Target, bacterial small ribosomal subunit protein uS17: MATKAEVTGVVVSSKMEKSVVVAVQRQVRHPLYGKIQRRTSRFVAHNTVDDIKVGDRVSLAETRPLSRRKRWVVTRVIERAK

Starting antibody Fv, each chain numbered sequentially: VH: QVQLQESGPGLVKPSETLSLTCTVSGGSIIGRYISAGWIRQPPGKGLEWIGSIYDAENAEYNPSLKSRVTISVDTSKNQFSLKMNSMTAADTAVYYCAREKQYIDADGIVLPSVIFAYWGQGTLVTVSS VL: QSALTQPPSVSGAPGQRVAISCTGSSANIGGGNDVHWYQQLPRTAPKLLIYGNDKRPSGVPDRFSGSQSGTSASLVITGLQPEDEADYFCQSVDLDLDADVFGTGTKVTVL

Here is the predicted structure of the unmutated complex.
């Protein structure tokens, strides 16, 4: 399958069972002027990685619908919080 | 072209159960980025999300209504339904069904917000003795 | 109960500009959740007007525009026309409630 979207972000919440909220910075083109802007969005992701913590930098991949809003899964921890 | 049509009784007695059906034509109810749901609007007031169904076995509900609401789908008839128990006068409203899309940005990134892209005409349900 | 707050009404003469605010919190708009807007003409169902903060579906005139900043979003109608008289609702997701939330609604009156 050709397109498998992957993004990186920082865990901002890990209180839910098997889920994390991840802040992902995206570059968004202004629709009229074409200027690139940075925007941070929160994603809900499925997580099976042990000891994931707020501040960890993670990679996410799109997955089949796990809930109405949970469409991402943590694939790996890129860098642990200090 | 996706079209939705609500059907069901327009009058419900207090404490009874509301049962509505939405028939969808021109598209599916459920898909990778497609779901369906119910929204209500009391006369002269705003919109309240009731709940949505995103696969054949699973629905999600507004926490304020969750204890008395059930949404189900019959994919063979391309229909989905709403049951709401213990109706009161406060539940008098126009009930809309809607077909939902996940918001996907220009880069193909699926985001957590949902767009209510197609709406039925709405059906007024009055709760009165 | 975290409805998004909108002014109850705004008005303008034909040709003028009106703006409708939609104010939320860090749990919804302020968390980076995109805002969608719906137009509800009298005695009709809502219709998608703006999605993803600032994008117009096919068939929506370019006099309608949207933006988002901080915990708020805005819908702007330029060149106001009589057929724009309607109720307008914003919508987002509230991740703390795990629920879709709508704005309180704004009636636009064309003078």
């Amino acid at each position: 399958m050709a397109t498998k979207a992957e993004v990186t972000g920082v865990v901002v919440s890990s209180k839910m069972e098997k889920s994390v909220v991840v802040a992902v910075q995206r570059q968004v083109r202004h629709p009229l002027y074409g200027k690139i802007q940075r925007r941070t969005s929160r994603f809900v992701a499925h997580n099976t990685v042990d000891d994931i913590k707020v501040g960890d930098r993670v990679s996410l991949a799109e997955t089949r619908p796990l809930s109405r809003r949970k469409r991402w899964v943590v694939t790996r921890v890129i860098e642990r919080a200090k | 072209q996706v079209q939705l049509q609500e059907s069901g009784p327009g009058l419900v007695k207090p404490s009874e159960t509301l049962s509505l059906t939405c028939t969808v034509s021109g598209g599916s109810i459920i898909g990778r980025y497609i779901s369906a749901g119910w929204i209500r609007q009391p006369p002269g007031k705003g919109l309240e999300w009731i709940g949505s169904i995103y696969d054949a076995e699973n629905a999600e509900y507004n926490p304020s209504l969750k204890s008395r609401v059930t949404i189900s789908v019959d994919t063979s008839k391309n229909q989905f339904s709403l049951k709401m128990n213990s109706m009161t006068a406060a539940d008098t409203a126009v009930y809309y069904c809607a077909r939902e899309k996940q918001y996907i940005d220009a880069d193909g990134i699926v985001l957590p917000s949902v767009i209510f892209a197609y709406w039925g005409q709405g059906t007024l349900v009055t709760v009165s003795s | 109960q975290s409805a998004l707050t909108q002014p109850p009404s705004v008005s303008g003469a034909p040709g003028q500009r009106v703006a409708i605010s939609c104010t939320g919190s860090s749990a919804n708009i302020g968390g980076g959740n995109d805002v969608h807007w719906y137009q509800q003409l009298p005695r009709t169902a809502p219709k998608l007007l703006i999605y993803g903060n600032d994008k117009r579906p096919s068939g929506v005139p370019d006099r309608f525009s949207g933006s988002q900043s901080g915990t708020s979003a805005s819908l702007v109608i330029t060149g106001l026309q009589p057929e724009d008289e309607a109720d307008y609702f914003c919508q987002s997701v509230d991740l703390d409630l795990d629920a879709d939330v709508f704005g309180t609604g704004t009636k636009v009156t064309v003078l």

All structures and outcomes here come from computation, not from experiment.

## Design 1

Heavy-chain E60D with light-chain D100R is predicted to be severely detrimental. In the baseline, heavy-chain E60 hydrogen-bonds to the backbone of target R68, and light-chain D100 salt-bridges target R68 and R69. The variant cannot be placed reliably on the target. Putting arginine beside arginines probably causes repulsion, and the shorter acid may also lose its reach.

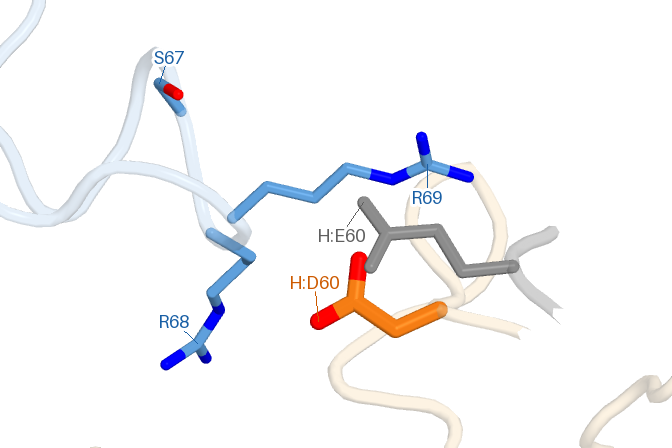
Heavy-chain E60D with target S67, R68 and R69, showing the old side chain in gray, the new in orange and the target in blue. In every panel, a dashed line is a polar contact in that particular model; the text goes by what most predictions agree on, which may be fewer bonds.

## Design 2

With heavy-chain Y54F and Q102G, modelled binding is weaker than the baseline's. The phenylalanine still lies against target S67 and R68 and adds L66, but glycine gives up the glutamine's packing against target R71. Heavy-chain V110 loses contacts too, suggesting that glycine loosens CDR-H3.

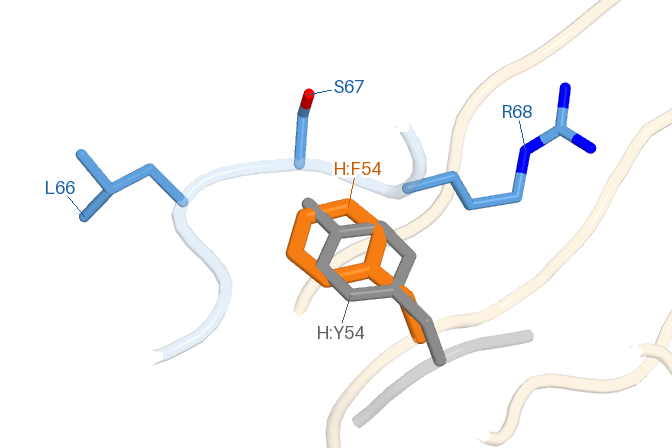
Heavy-chain Y54F with target L66, S67 and R68.

## Design 3

Heavy-chain Y33F with S35A is a predicted loser for binding. The tyrosine's hydrogen bond and packing with target E62 disappear, leaving a phenylalanine that only grazes target R71. The serine has just a marginal contact with target R68 to lose, so the missing tyrosine hydroxyl is the likelier cause.

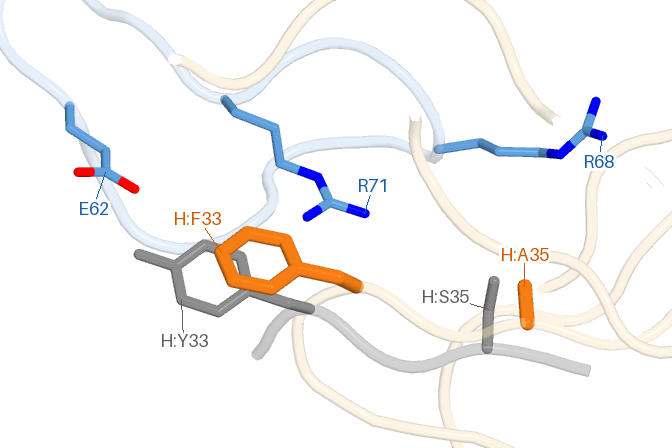
Heavy-chain Y33F and S35A with target E62, R68 and R71.

## Design 4

For heavy-chain Q102W and F116Y, the computed call is weakened binding. Tryptophan keeps the contact with target R71 and adds P65, while tyrosine turns a faint contact with target R68 into a hydrogen bond. These gains do not explain the decline.

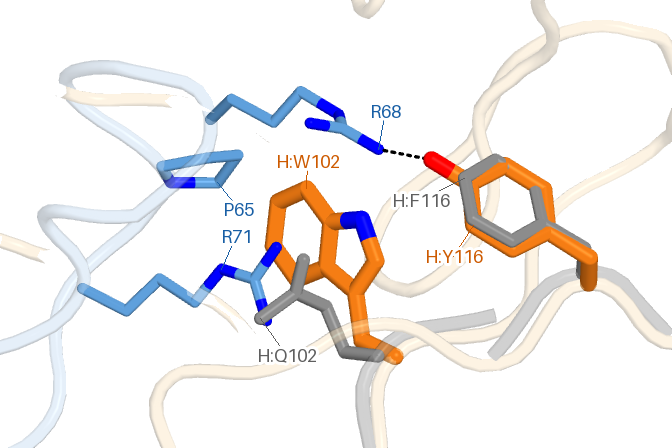
Heavy-chain Q102W and F116Y with target P65, R68 and R71.

## Design 5

The variant with heavy-chain D107L and light-chain D54E roughly keeps its predicted affinity, and the baseline stays. Heavy-chain residue 107 skims target Q27 as either aspartate or leucine, and the longer light-chain acid only just reaches target P31. Both sit at the rim, which may explain the tolerance.

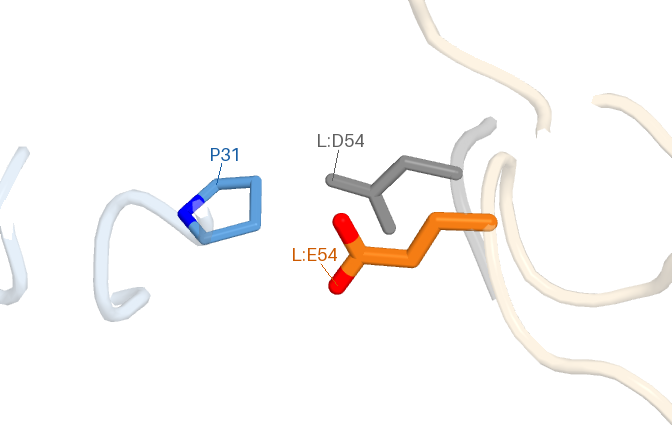
Light-chain D54E with target P31.

## Design 6

Predicted affinity after heavy-chain A56S and Q102L turns out higher, and both mutations enter the baseline. Heavy-chain residue 56 has no stable target contact in either form. In CDR-H3, leucine rests against target R69 as well as the glutamine's partner, R71. A hydrophobic side chain plausibly suits the aliphatic stems of these arginines, though neither mutation is tested alone.

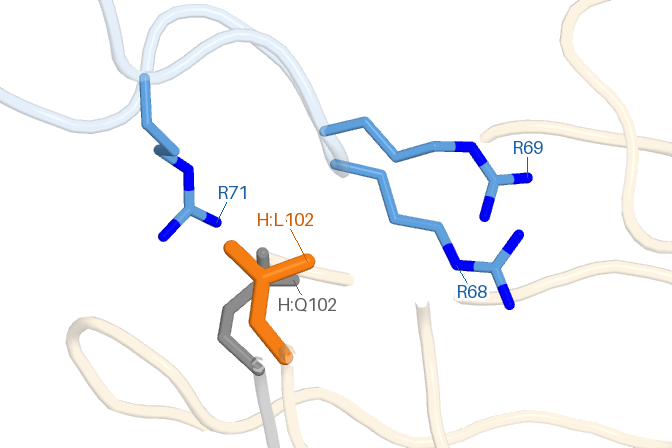
Heavy-chain Q102L with target R68, R69 and R71.

## Design 7

The computed verdict on heavy-chain A106G with light-chain D34P is beneficial, and both are carried forward. Neither new residue holds a target contact, and the light-chain aspartate's salt bridge to target R39 is lost. Elsewhere, heavy-chain E60, I109 and P112 gain contacts with target S67, R26 and V44, respectively. The benefit may be indirect, with glycine and proline changing how the loops settle.

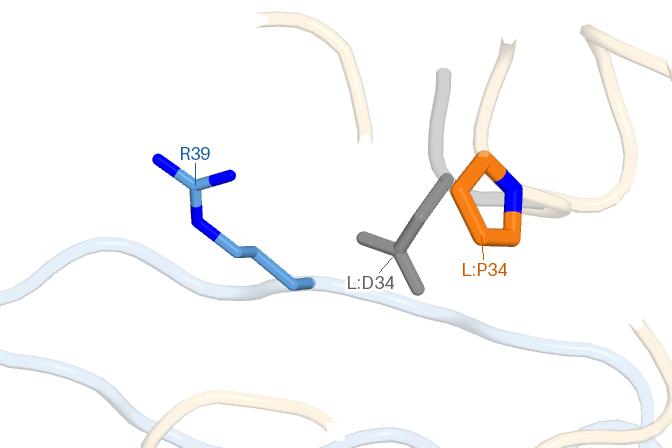
Light-chain D34P with target R39.

## Design 8

With heavy-chain D107H and light-chain G31K, the antibody is expected to bind far less strongly than the baseline. Histidine firms up a marginal contact with target V28, but lysine loses the glycine's backbone-to-backbone hydrogen bond with target R42. Light-chain S26 also loses its bond to that arginine, and heavy-chain I109 leaves target W72. CDR-L1 may need glycine to approach so closely.

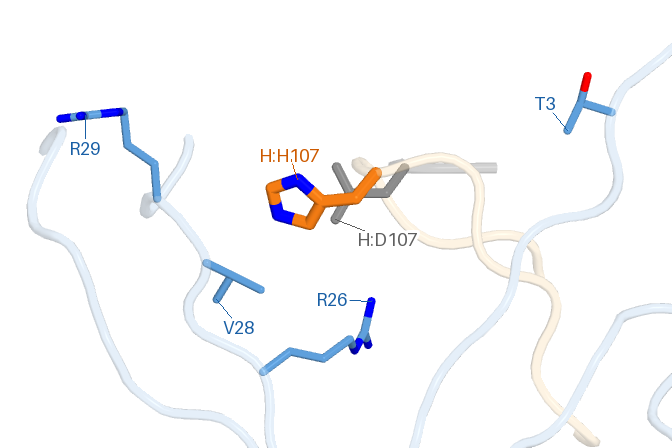
Heavy-chain D107H with target T3, R26, V28 and R29.

## Design 9

Heavy-chain R32S with L102I comes out a loser for modelled binding. Serine preserves the backbone hydrogen bond to target R71 but lacks the arginine's packing against target P65. Isoleucine stays on target R71 while trading R69 for R68. Either the lost reach or the altered branching could be responsible.

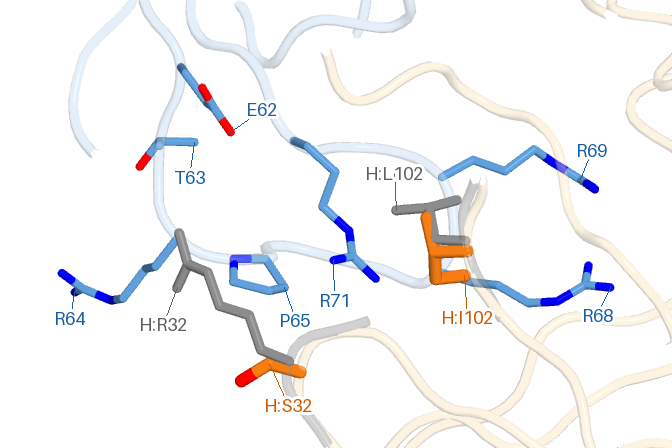
Heavy-chain R32S and L102I with target E62 to P65, R68, R69 and R71.

## Design 10

For heavy-chain S52M and K101E, the prediction is improved binding, and both join the baseline. Methionine gives up the serine's hydrogen bond to target R68 but still packs against it. Nearby, heavy-chain Y54 moves off target R68 onto P65 and L66, hydrogen-bonding to the latter's backbone. Heavy-chain residue 101 makes no lasting contact either way, although swapping a base for an acid may suit this arginine-rich surface.

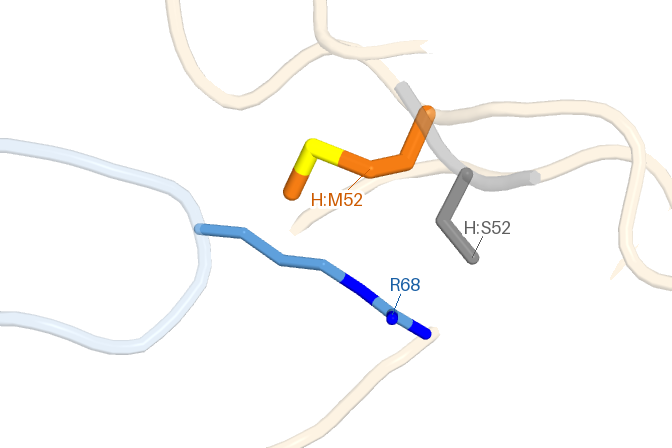
Heavy-chain S52M with target R68.

## Design 11

The heavy-chain I109N and P112I variant loses much of its predicted affinity. In the baseline, the isoleucine covers target R26, F43 and W72, while the proline fits against target R42, F43, V44 and R69. No dependable binding mode emerges for the variant. Asparagine is probably too polar for the aromatic patch, and replacing proline may disturb the loop's shape.

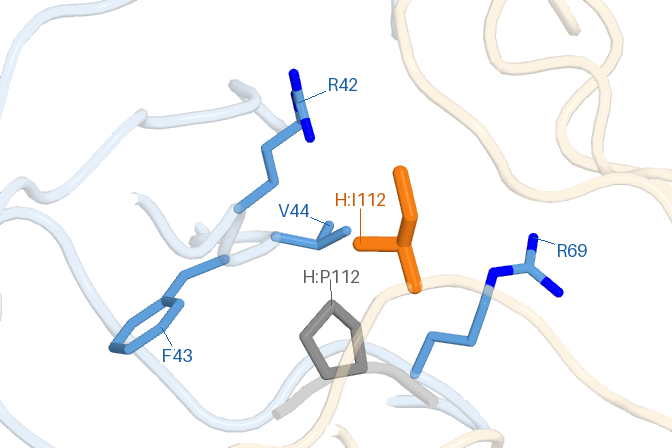
Heavy-chain P112I with target R42, F43, V44 and R69.

## Design 12

Computed affinity following heavy-chain D105E and V114Y is far lower. The original aspartate salt-bridges target R26, and the valine brushes target R68 and R69. The variant's placement is too uncertain to assign contacts. Since glutamate keeps the charge, crowding by tyrosine is a plausible cause, though acid length could also matter.

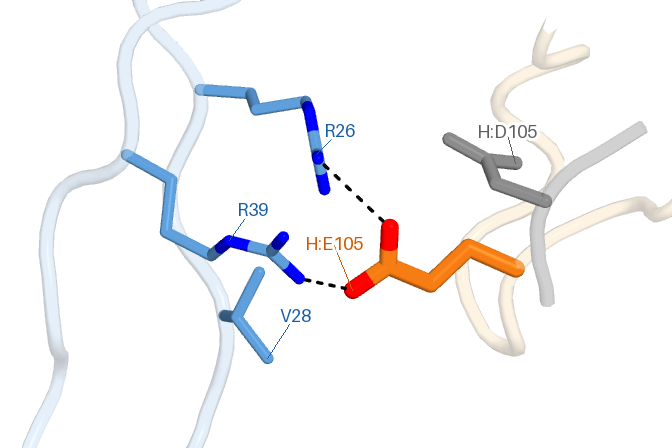
Heavy-chain D105E with target R26, V28 and R39.

## Design 13

Heavy-chain E100L with light-chain G32D is predicted to be highly detrimental. Leucine removes a salt bridge to target R68, and aspartate exchanges the glycine's backbone hydrogen bond to target S41 for a salt bridge with target R39. The antibody shifts, and heavy-chain R32 loses its hydrogen bonds to target T63 and R71. New charge pairs apparently cannot make up for the original arrangement.

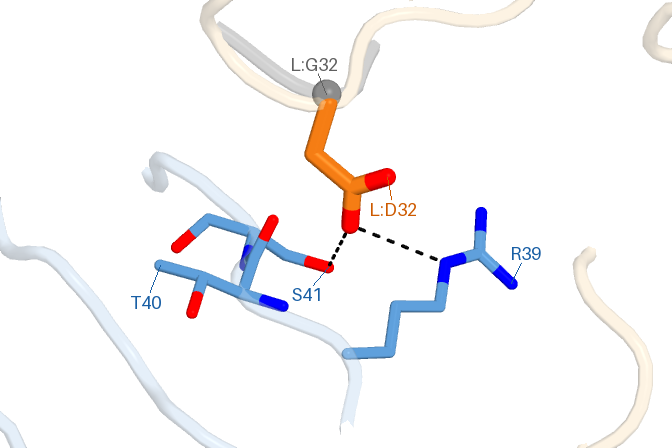
Light-chain G32D with target R39, T40 and S41.

## Design 14

With heavy-chain Y54I and V110P, modelled binding is far weaker than the baseline's. Isoleucine touches target S67 and R68 but lacks the tyrosine's hold on P65 and L66. Proline retains target E62 and W72 but loses R71. Heavy-chain R32 and L102 also shed contacts, suggesting that the disturbance spreads.

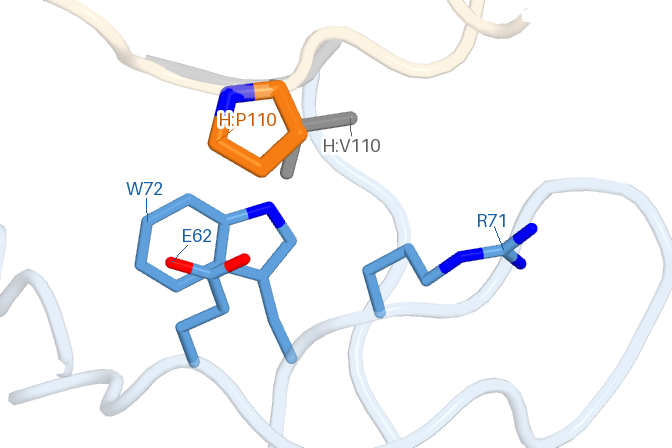
Heavy-chain V110P with target E62, R71 and W72.

## Design 15

Light-chain S26T with D98N is a predicted loser by a wide margin. The threonine gains a backbone hydrogen bond to target R42, which the serine hardly reaches. Asparagine, however, loses the aspartate's salt bridge to target R69 and its packing against target M16. The amide and acid are similar in size, so lost charge is the likely explanation.

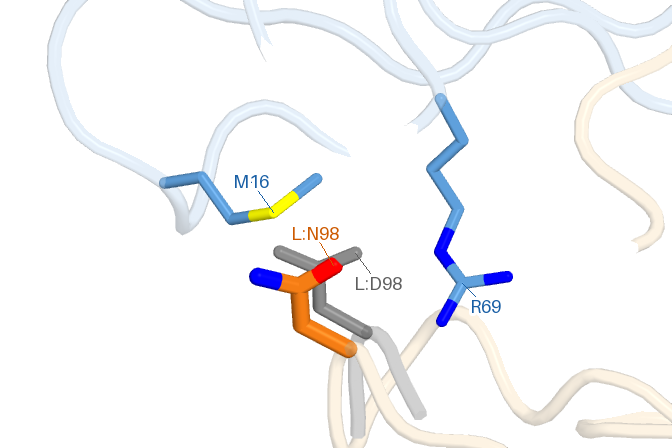
Light-chain D98N with target M16 and R69.

## What the predictions favor

Design 10 is the overall best, with far better predicted binding than the start. It carries heavy-chain S52M, A56S, K101E, Q102L and A106G, plus light-chain D34P.

Final sequence: VH: QVQLQESGPGLVKPSETLSLTCTVSGGSIIGRYISAGWIRQPPGKGLEWIGMIYDSENAEYNPSLKSRVTISVDTSKNQFSLKMNSMTAADTAVYYCAREELYIDGDGIVLPSVIFAYWGQGTLVTVSS VL: QSALTQPPSVSGAPGQRVAISCTGSSANIGGGNPVHWYQQLPRTAPKLLIYGNDKRPSGVPDRFSGSQSGTSASLVITGLQPEDEADYFCQSVDLDLDADVFGTGTKVTVL

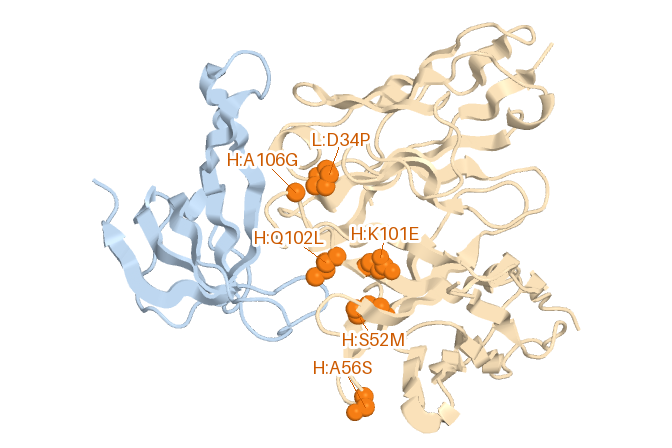
The final complex, with the target pale blue, the binder pale orange and side chains changed from the start as orange spheres.

The predictions favor acids around target R68 and R69, supplied by heavy-chain E60 and E100 and light-chain D98 and D100, with heavy-chain D105 facing target R26. Hydrophobic heavy-chain W49, M52 and L102 lie along the arginines of the target loop, and heavy-chain Y54 covers target P65 to S67.

The target patch around F43, V44 and W72 favors nonpolar partners: heavy-chain I109, V110, L111 and P112, and light-chain L95. Target E62 takes a positive charge from heavy-chain R32 and a hydrogen bond from heavy-chain Y33. Light-chain G31 and G32 bring backbone hydrogen bonds to target R42 and S41.

Because mutations come in pairs, individual preferences remain inferences. The predictions argue against neutralizing or reversing the central acids, removing the heavy-chain Y33 hydroxyl, making the hydrophobic stretch of CDR-H3 polar or moving its proline, and enlarging light-chain G31 or G32.